A tyrosine stands on a helix of the target, a JAB domain-containing protein from Bacilli, offering a broad aromatic face among polar and aliphatic neighbours. The binder facing it is a nanobody of 126 residues. All structures and binding effects described here are computed, and none is measured.

Target: MNIEIKSEVIYVLKNLYKDSLPKETGGILFGYYSDDLTLAYITDIYYNIEDSKKAYRSFIRGKKGFKQYSKKMWREKKYYLGEWHTHPNSLPYMSIQDKNQMFEIQKSKKMKCPEPILLIIGEKDGYILLSTQIFLDSNIISKQKFI

Starting nanobody: QVQLVESGGGLVQAGDSLRLSCAASGRTSSGSLMGWFRQALGKEREFVAVILGSVGSTYYTDSVKGRFTISRDNAKNTVYLQMNSLKPEDTAVYYCARRDLKGLGLLSDPDGYQYWGQGTQVTVSS

This is the structural model for those sequences.
């Protein structure tokens, strides 16, 4: 499965990465899949969630406003696709904690997202690097792209 | 309680420049989102430009990139839209909009903005 990201989403992620330094920040991904399920379109994000906790080496995403924003997305035929966060001044490599969080989301009947995406923004050699991880059953498909 | 008042609209010829102003009453935080939208006759309101409060980053719709510049004067609680190389397609009512920085979606989505001005007409003749 390939991932396409709307250009405005990329713009916002780059700015949030820069504005939040040296702390982590993050949020939620929304969008839809192609009819043949070969492509995921990330079209929307939800961020600056009021009850989130930001730290230099961790991010705990809040829940405030999520239900209302999800209803808005659902009316536009857009669904929860996963999570995103930043790794300030670091490579966008998935931590063990990130992996465990995404397995919990994958198993959640409430989230109804059996193939969640984790998107991490970091940097390499002064350039912003974006990584994506798709969780499929017990497997993880990872890709990286400079943005 | 925030009120937004646009000014600076008018009738101009293609290729001319025009500067819109949006005066905000009440407090403007460095973290607030302020932007411009426009609505041509018979069309949906569309995004033009936004300025992010904290670092002053800007984002523009593709059709105005390189021609329009959004800026802010925090001392005057005013946001500006400098419009250069105007085209007849820029003819619209221009609205100033503001959103608090709590639970944000896309910058271009008008549904995310809580405060709107009354609008100022810009007409560009060929």
């Amino acid at each position: 499965m390939n991932i396409e990201i709307k250009s405005e989403v990329i713009y916002v992620l780059k700015n949030l990465y820069k504005d939040s330094l040296p702390k982590e920040t993050g949020g939620i991904l929304f969008g839809y899949y192609s009819d043949d399920l070969t492509l995921a379109y990330i079209t929307d994000i939800y961020y600056n969630i009021e009850d989130s906790k930001k730290a230099y080496r961790s991010f705990i995403r809040g829940k405030k406003g999520f239900k209302q924003y999800s209803k808005k997305m659902w009316r536009e035929k857009k669904y929860y696709l996963g999570e995103w966060h930043t790794h300030p001044n670091s490579l966008p490599y998935m931590s063990i904690q990130d992996k465990n969080q995404m397995f919990e989301i994958q198993k959640s009947k409430k989230m109804k997202c059996p193939e969640p995406i984790l998107l991490i923004i970091g940097e390499k050699d002064g350039y912003i690097l974006l990584s994506t991880q798709i969780f499929l059953d017990s497997n993880i498909i990872s890709k990286q792209k400079f943005i | 309680q925030v009120q937004l008042v646009e000014s600076g609209g008018g009738l101009v010829q293609a290729g001319d420049s025009l500067r819109l102003s949006c005066a905000a009453s009440g407090r403007t935080s460095s973290g607030s989102l302020m932007g411009w939208f426009r609505q041509a006759l018979g069309k949906e309101r569309e995004f033009v430009a936004v300025i992010l409060g904290s670092v002053g980053s800007t984002y523009y719709t593709d059709s105005v990139k390189g021609r329009f510049t959004i800026s802010r004067d925090n001392a005057k609680n005013t946001v500006y839209l400098q419009m250069n190389s105007l085209k007849p397609e820029d003819t619209a009512v221009y609205y100033c909009a503001r959103r608090d920085l709590k639970g944000l979606g896309l910058l271009s989505d008008p549904d995310g903005y809580q405060y709107w001005g009354q609008g100022t007409q810009v007409t560009v003749s060929s």

Numbering runs sequentially along each chain, without an antibody scheme. The binder's CDR2 lies against the target helix bearing that tyrosine, Tyr11, while CDR3 reaches from the helix to the stretch from Asp44 to Asn48. Mutated residues are always the binder's, and the partners they touch are the target's. Each mutant is built on and compared with the reference, the best design so far.

The first mutation is Leu104 to Tyr, where the leucine touches Tyr47 and Asn48 and shares a backbone hydrogen bond with Tyr47. The predicted effect is weaker binding. The tyrosine lies against Tyr46 instead, and the binder loses its salt bridge to Glu50 and a backbone bond to Asn48, suggesting that the ring displaces the loop.

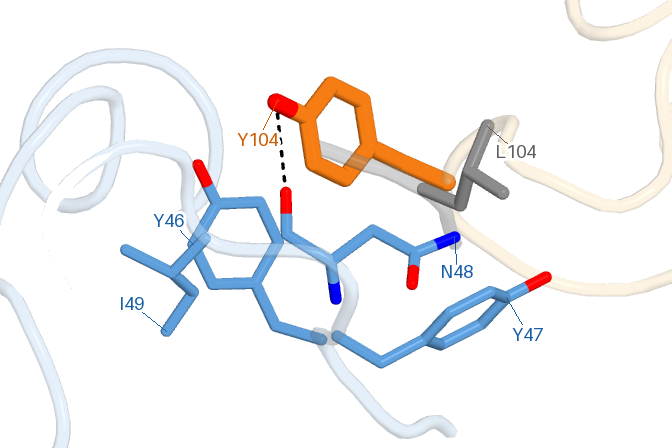
Leu104 to Tyr near Tyr46, Tyr47 and Asn48, with the old side chain gray, the new one orange and target residues blue. Each close-up shows one of several predicted models, with close polar atoms joined by dashes; the discussion ignores those that don't recur across predictions.

Leu52 to Trp is paired with Leu106 to Thr. Leu52 only grazes Asn15, while Leu106 rests against Glu8 and Asp44. Binding is predicted to go up, and this mutant becomes the reference. Trp52 spreads over Tyr11, Val12, Asn15 and Leu16, and Thr106 hydrogen-bonds to Asp44. Either could help, since one covers a largely nonpolar patch and the other gives an acid a polar partner.

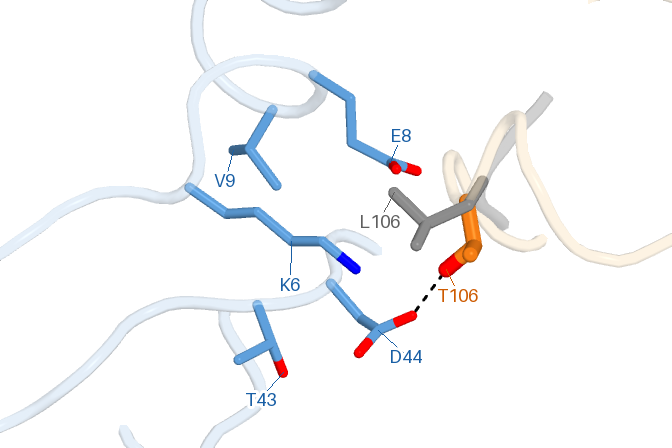
Leu106 to Thr near Glu8, Thr43 and Asp44.

Tyr59 to Met comes with Gly103 to Leu. Tyr59 lies along Ser7, Glu8 and Tyr11, hydrogen-bonding to Ser7 and the Glu8 backbone, and Gly103 bonds backbone to backbone with Tyr47. Together the mutations make for a far worse binder in the prediction, with no reliable placement on the target. The lost ring or crowding at the glycine could be responsible.

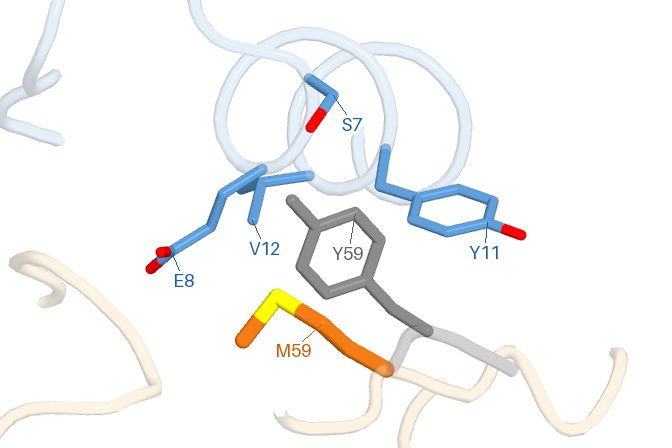
Tyr59 to Met near Ser7, Glu8 and Tyr11.

Trp52 to Leu restores the starting residue where the indole covers Tyr11, Val12, Asn15 and Leu16. The computed verdict is severe impairment, and the complex cannot be modelled with confidence. This single change shows how much the reference relies on Trp52, probably because leucine cannot span the same patch.

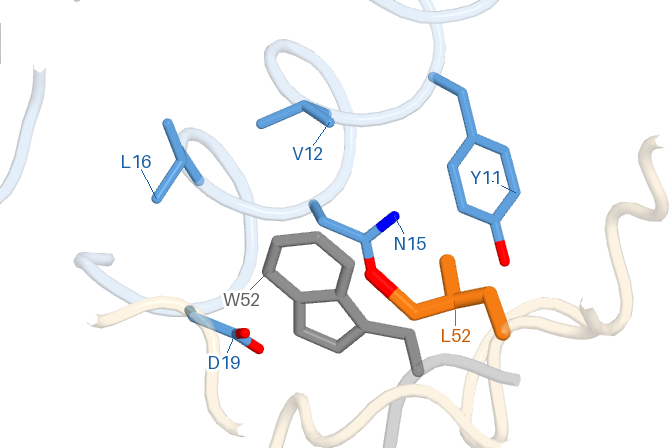
Trp52 to Leu near Tyr11, Val12, Asn15 and Leu16.

Ser57 to Gly accompanies Leu107 to Glu. The serine hydrogen-bonds to Tyr11 and Asn15, while the leucine touches Glu8, Tyr11 and Val12 and bonds to Glu8 through its backbone. The expected result is weaker binding. Gly57 keeps only a backbone bond to Tyr11, and Glu107 brings negative charge close to Glu8. Both the missing hydroxyl and repulsion are plausible costs.

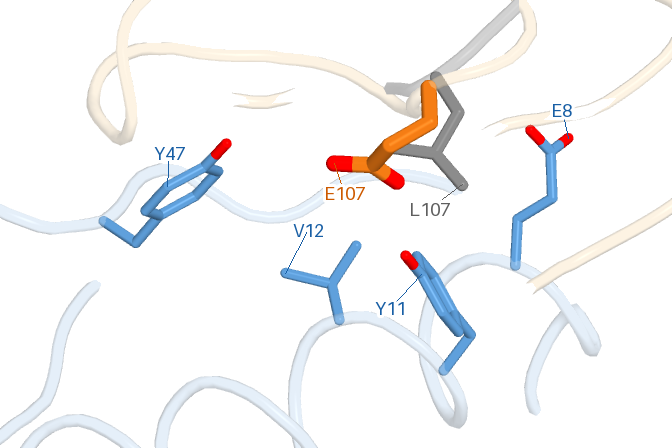
Leu107 to Glu near Glu8, Tyr11 and Val12.

Leu107 to Val shortens the same side chain beside Glu8, Tyr11 and Val12. Predicted binding goes up, and the valine enters the reference. It gives up Val12 but keeps the other contacts, while the binder's Thr106 settles against Asp44. A compact residue may let the loop seat better, though the contacts alone hardly explain the gain.

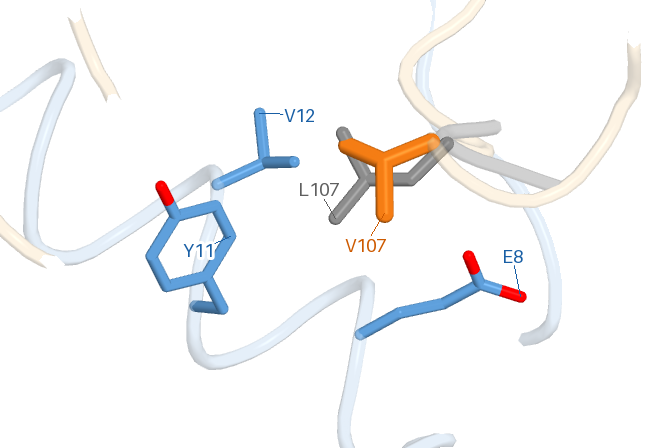
Leu107 to Val near Glu8, Tyr11 and Val12.

Leu104 to Gly is combined with Ser108 to Asn. Leu104 now nestles among Phe30, Tyr46, Tyr69 and Lys72, and Ser108 holds Glu8 through both backbone and side chain. The pair makes for a worse binder in the model. Glycine leaves the aromatic cluster almost untouched, and Asn108 loses the backbone bond to Glu8. Either loss may contribute.

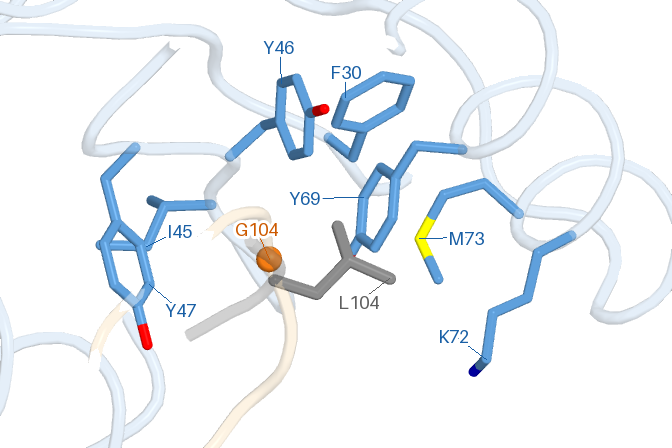
Leu104 to Gly near Phe30, Tyr46, Tyr69 and Lys72.

Tyr59 to Ala changes the residue lying along Ser7, Glu8 and Tyr11. The predicted verdict is a large impairment. Alanine reaches only Tyr11 and makes neither hydrogen bond, so the tyrosine's combination of ring and hydroxyl appears important on this part of the helix.

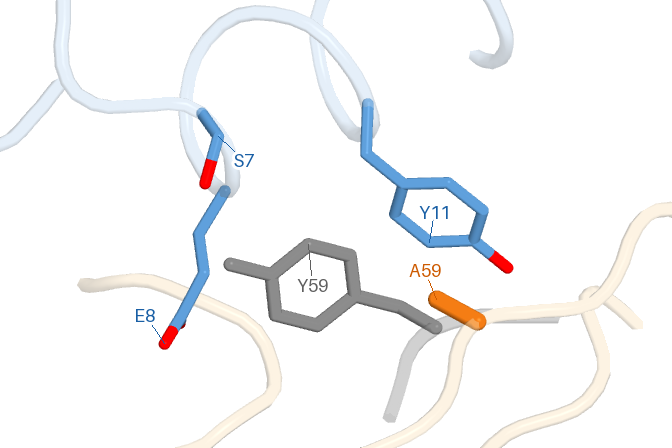
Tyr59 to Ala near Ser7, Glu8 and Tyr11.

Leu101 to Phe alters a residue that meets the target through a backbone hydrogen bond to Asn48. Binding is expected to weaken. The ring finds the target's Ala55 and Tyr56, but the bond to Asn48 disappears, and the new packing seems insufficient compensation.

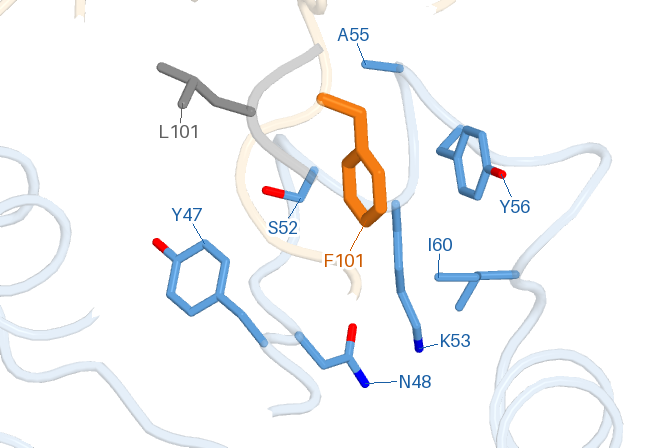
Leu101 to Phe near Asn48, Ala55 and Tyr56.

Leu33 to Gly is joined by Leu104 to Phe. Leu33, in CDR1, just brushes Tyr11, whereas Leu104 sits among Phe30, Tyr46, Tyr69 and Lys72. Predicted binding goes down sharply. Gly33 has no lasting contact, Phe104 keeps only the two tyrosines, and CDR2 loses contacts with Asn15 and Lys18. The ring may fit poorly, or Leu33 may have been supporting neighbouring loops.

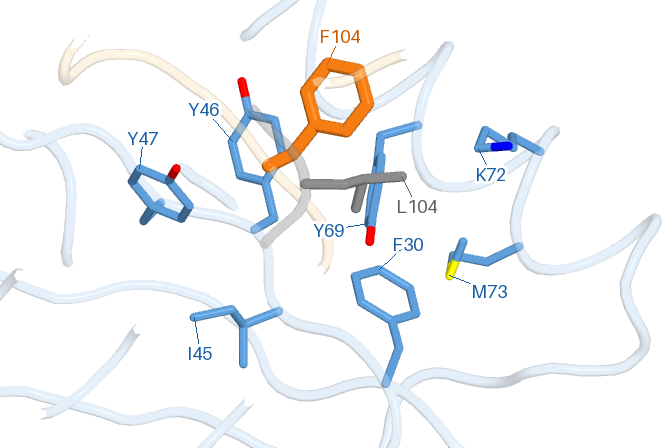
Leu104 to Phe near Phe30, Tyr46, Tyr69 and Lys72.

Lys102 to Leu comes with Ser108 to Trp. The lysine skims Tyr47 and Asn48, and the serine is doubly bonded to Glu8. The outcome is a far worse predicted binder, with no dependable docking arrangement. An indole may be too bulky beside Glu8, although the lysine's share cannot be separated.

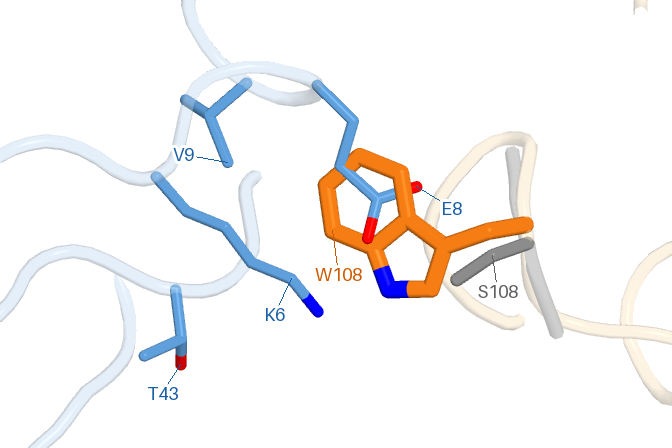
Ser108 to Trp near Lys6, Glu8, Val9 and Thr43, with the mutant laid onto the reference's pose.

Gly31 to Arg is paired with Gly105 to Leu. Gly31 has no steady partner, and Gly105 shares a backbone hydrogen bond with Ile45. The computed verdict is improvement, and both mutations pass into the reference. Arg31 forms a salt bridge with Asp19, while Leu105 keeps the backbone bond and adds contact with Val12, Leu16 and Tyr47. Each supplies complementary chemistry where there was no side chain, so either may account for the gain.

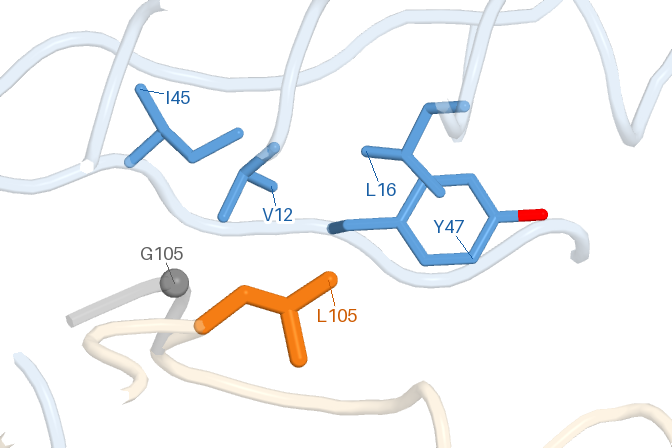
Gly105 to Leu near Val12, Leu16, Ile45 and Tyr47.

Val55 to Leu is tried with Leu104 to Gly. Val55 touches Lys18 and Asp19, and Leu104 has added Met73 to its partners. Binding is predicted to be about as strong as before, and the reference stays. Leu55 extends to Asn15, while Gly104 largely vacates the cluster. The effects may cancel, or position 104 may matter less with Leu105 present.

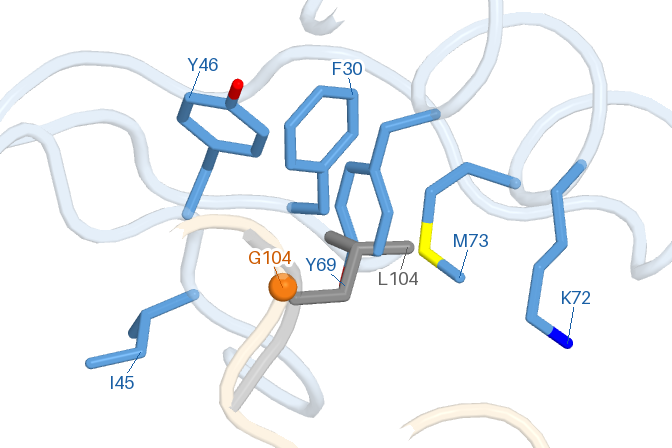
Leu104 to Gly near Phe30, Tyr46, Tyr69 and Met73.

Leu104 to Ser and Leu105 to Phe change adjacent residues, the first in the aromatic cluster and the second against Val12, Leu16 and Tyr47. Predicted binding goes down. Ser104 retains only Tyr69. Phe105 adds packing with Ile45, but the binder's Trp52 loses hydrogen bonds to Tyr11 and Asp19, perhaps because the two rings compete for one patch.

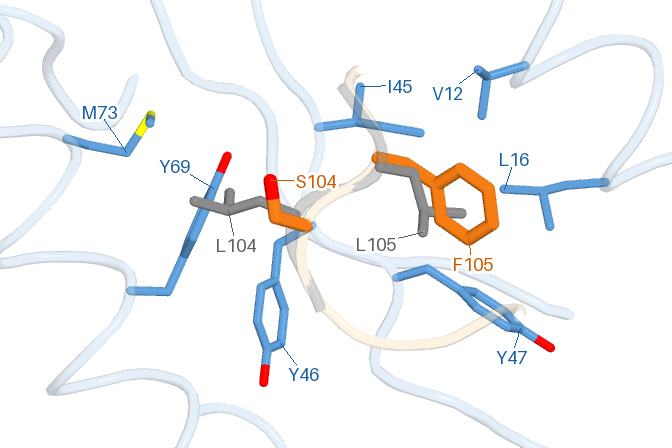
Leu105 to Phe and Leu104 to Ser near Val12, Leu16, Tyr47 and Tyr69.

Ser108 to Ile changes the residue that bonds twice to Glu8. It makes for a worse binder in the model. The backbone bond survives, but hydrocarbon replaces the hydroxyl, and the binder's Thr106 loses its bond to Asp44. This acidic corner appears to prefer a small hydrogen-bond donor.

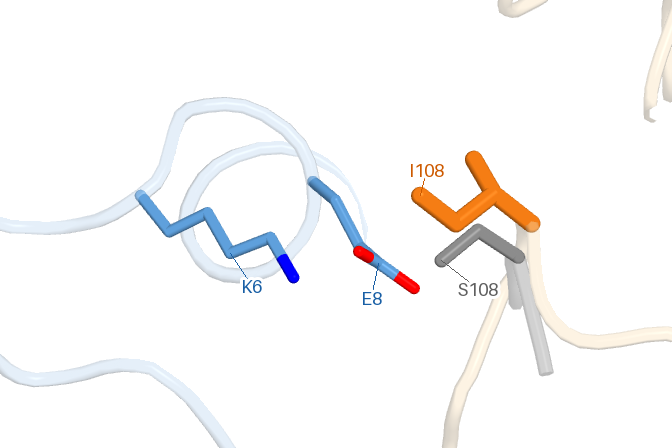
Ser108 to Ile near Lys6 and Glu8.

Arg31 to Tyr accompanies Gly103 to Ile. The arginine pairs with Asp19, and the glycine bonds to the Tyr47 backbone. The predicted verdict is severe impairment. Tyr31 touches Asp19 and Ile49, and Ile103 touches Tyr46 and Asn48, but the salt bridge and backbone bond are both gone. Added surface apparently cannot replace these polar links.

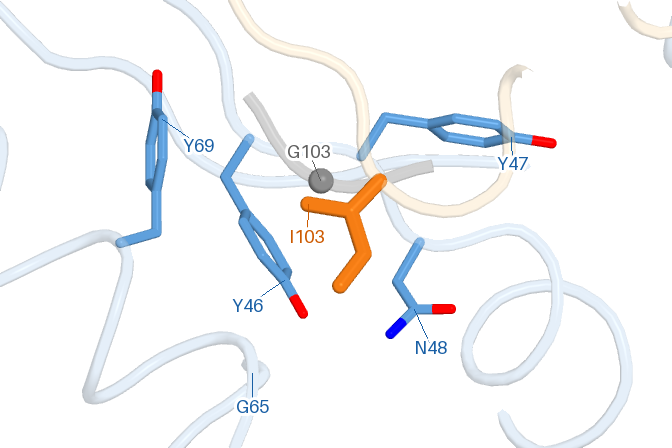
Gly103 to Ile near Tyr46, Tyr47 and Asn48.

The best design carries Gly31 to Arg, Leu52 to Trp, Gly105 to Leu, Leu106 to Thr and Leu107 to Val. It is predicted to bind far better than the starting nanobody, with a confidently modelled interface.

Final nanobody: QVQLVESGGGLVQAGDSLRLSCAASGRTSSRSLMGWFRQALGKEREFVAVIWGSVGSTYYTDSVKGRFTISRDNAKNTVYLQMNSLKPEDTAVYYCARRDLKGLLTVSDPDGYQYWGQGTQVTVSS

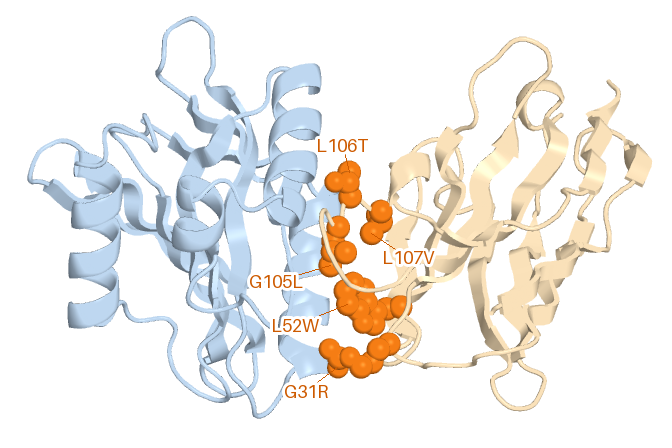
The final complex, with the target pale blue, the binder pale orange and side chains that differ from the start as orange spheres.

The predictions favor covering the target's Tyr11 helix with two aromatic residues, Trp52 over Tyr11, Val12, Asn15 and Leu16, and Tyr59 beside Ser7 and Glu8. Near the target's Glu8, they favor a compact nonpolar residue at binder position 107 and serine at 108. With less certainty, because the mutations come in pairs, they favor Arg31 opposite Asp19, Thr106 opposite Asp44, and Leu105 against Val12 and Leu16. Leucine suits position 104, though it may be dispensable.

The same predictions argue against shrinking either aromatic anchor or trading backbone hydrogen bonds for peripheral packing. Mutants with a side chain at 103, a ring at 104, an acid at 107 or bulk at 108 all fare worse, though most carry a second change. In these models, added bulk pays where it covers nonpolar target surface and leaves the polar links in place.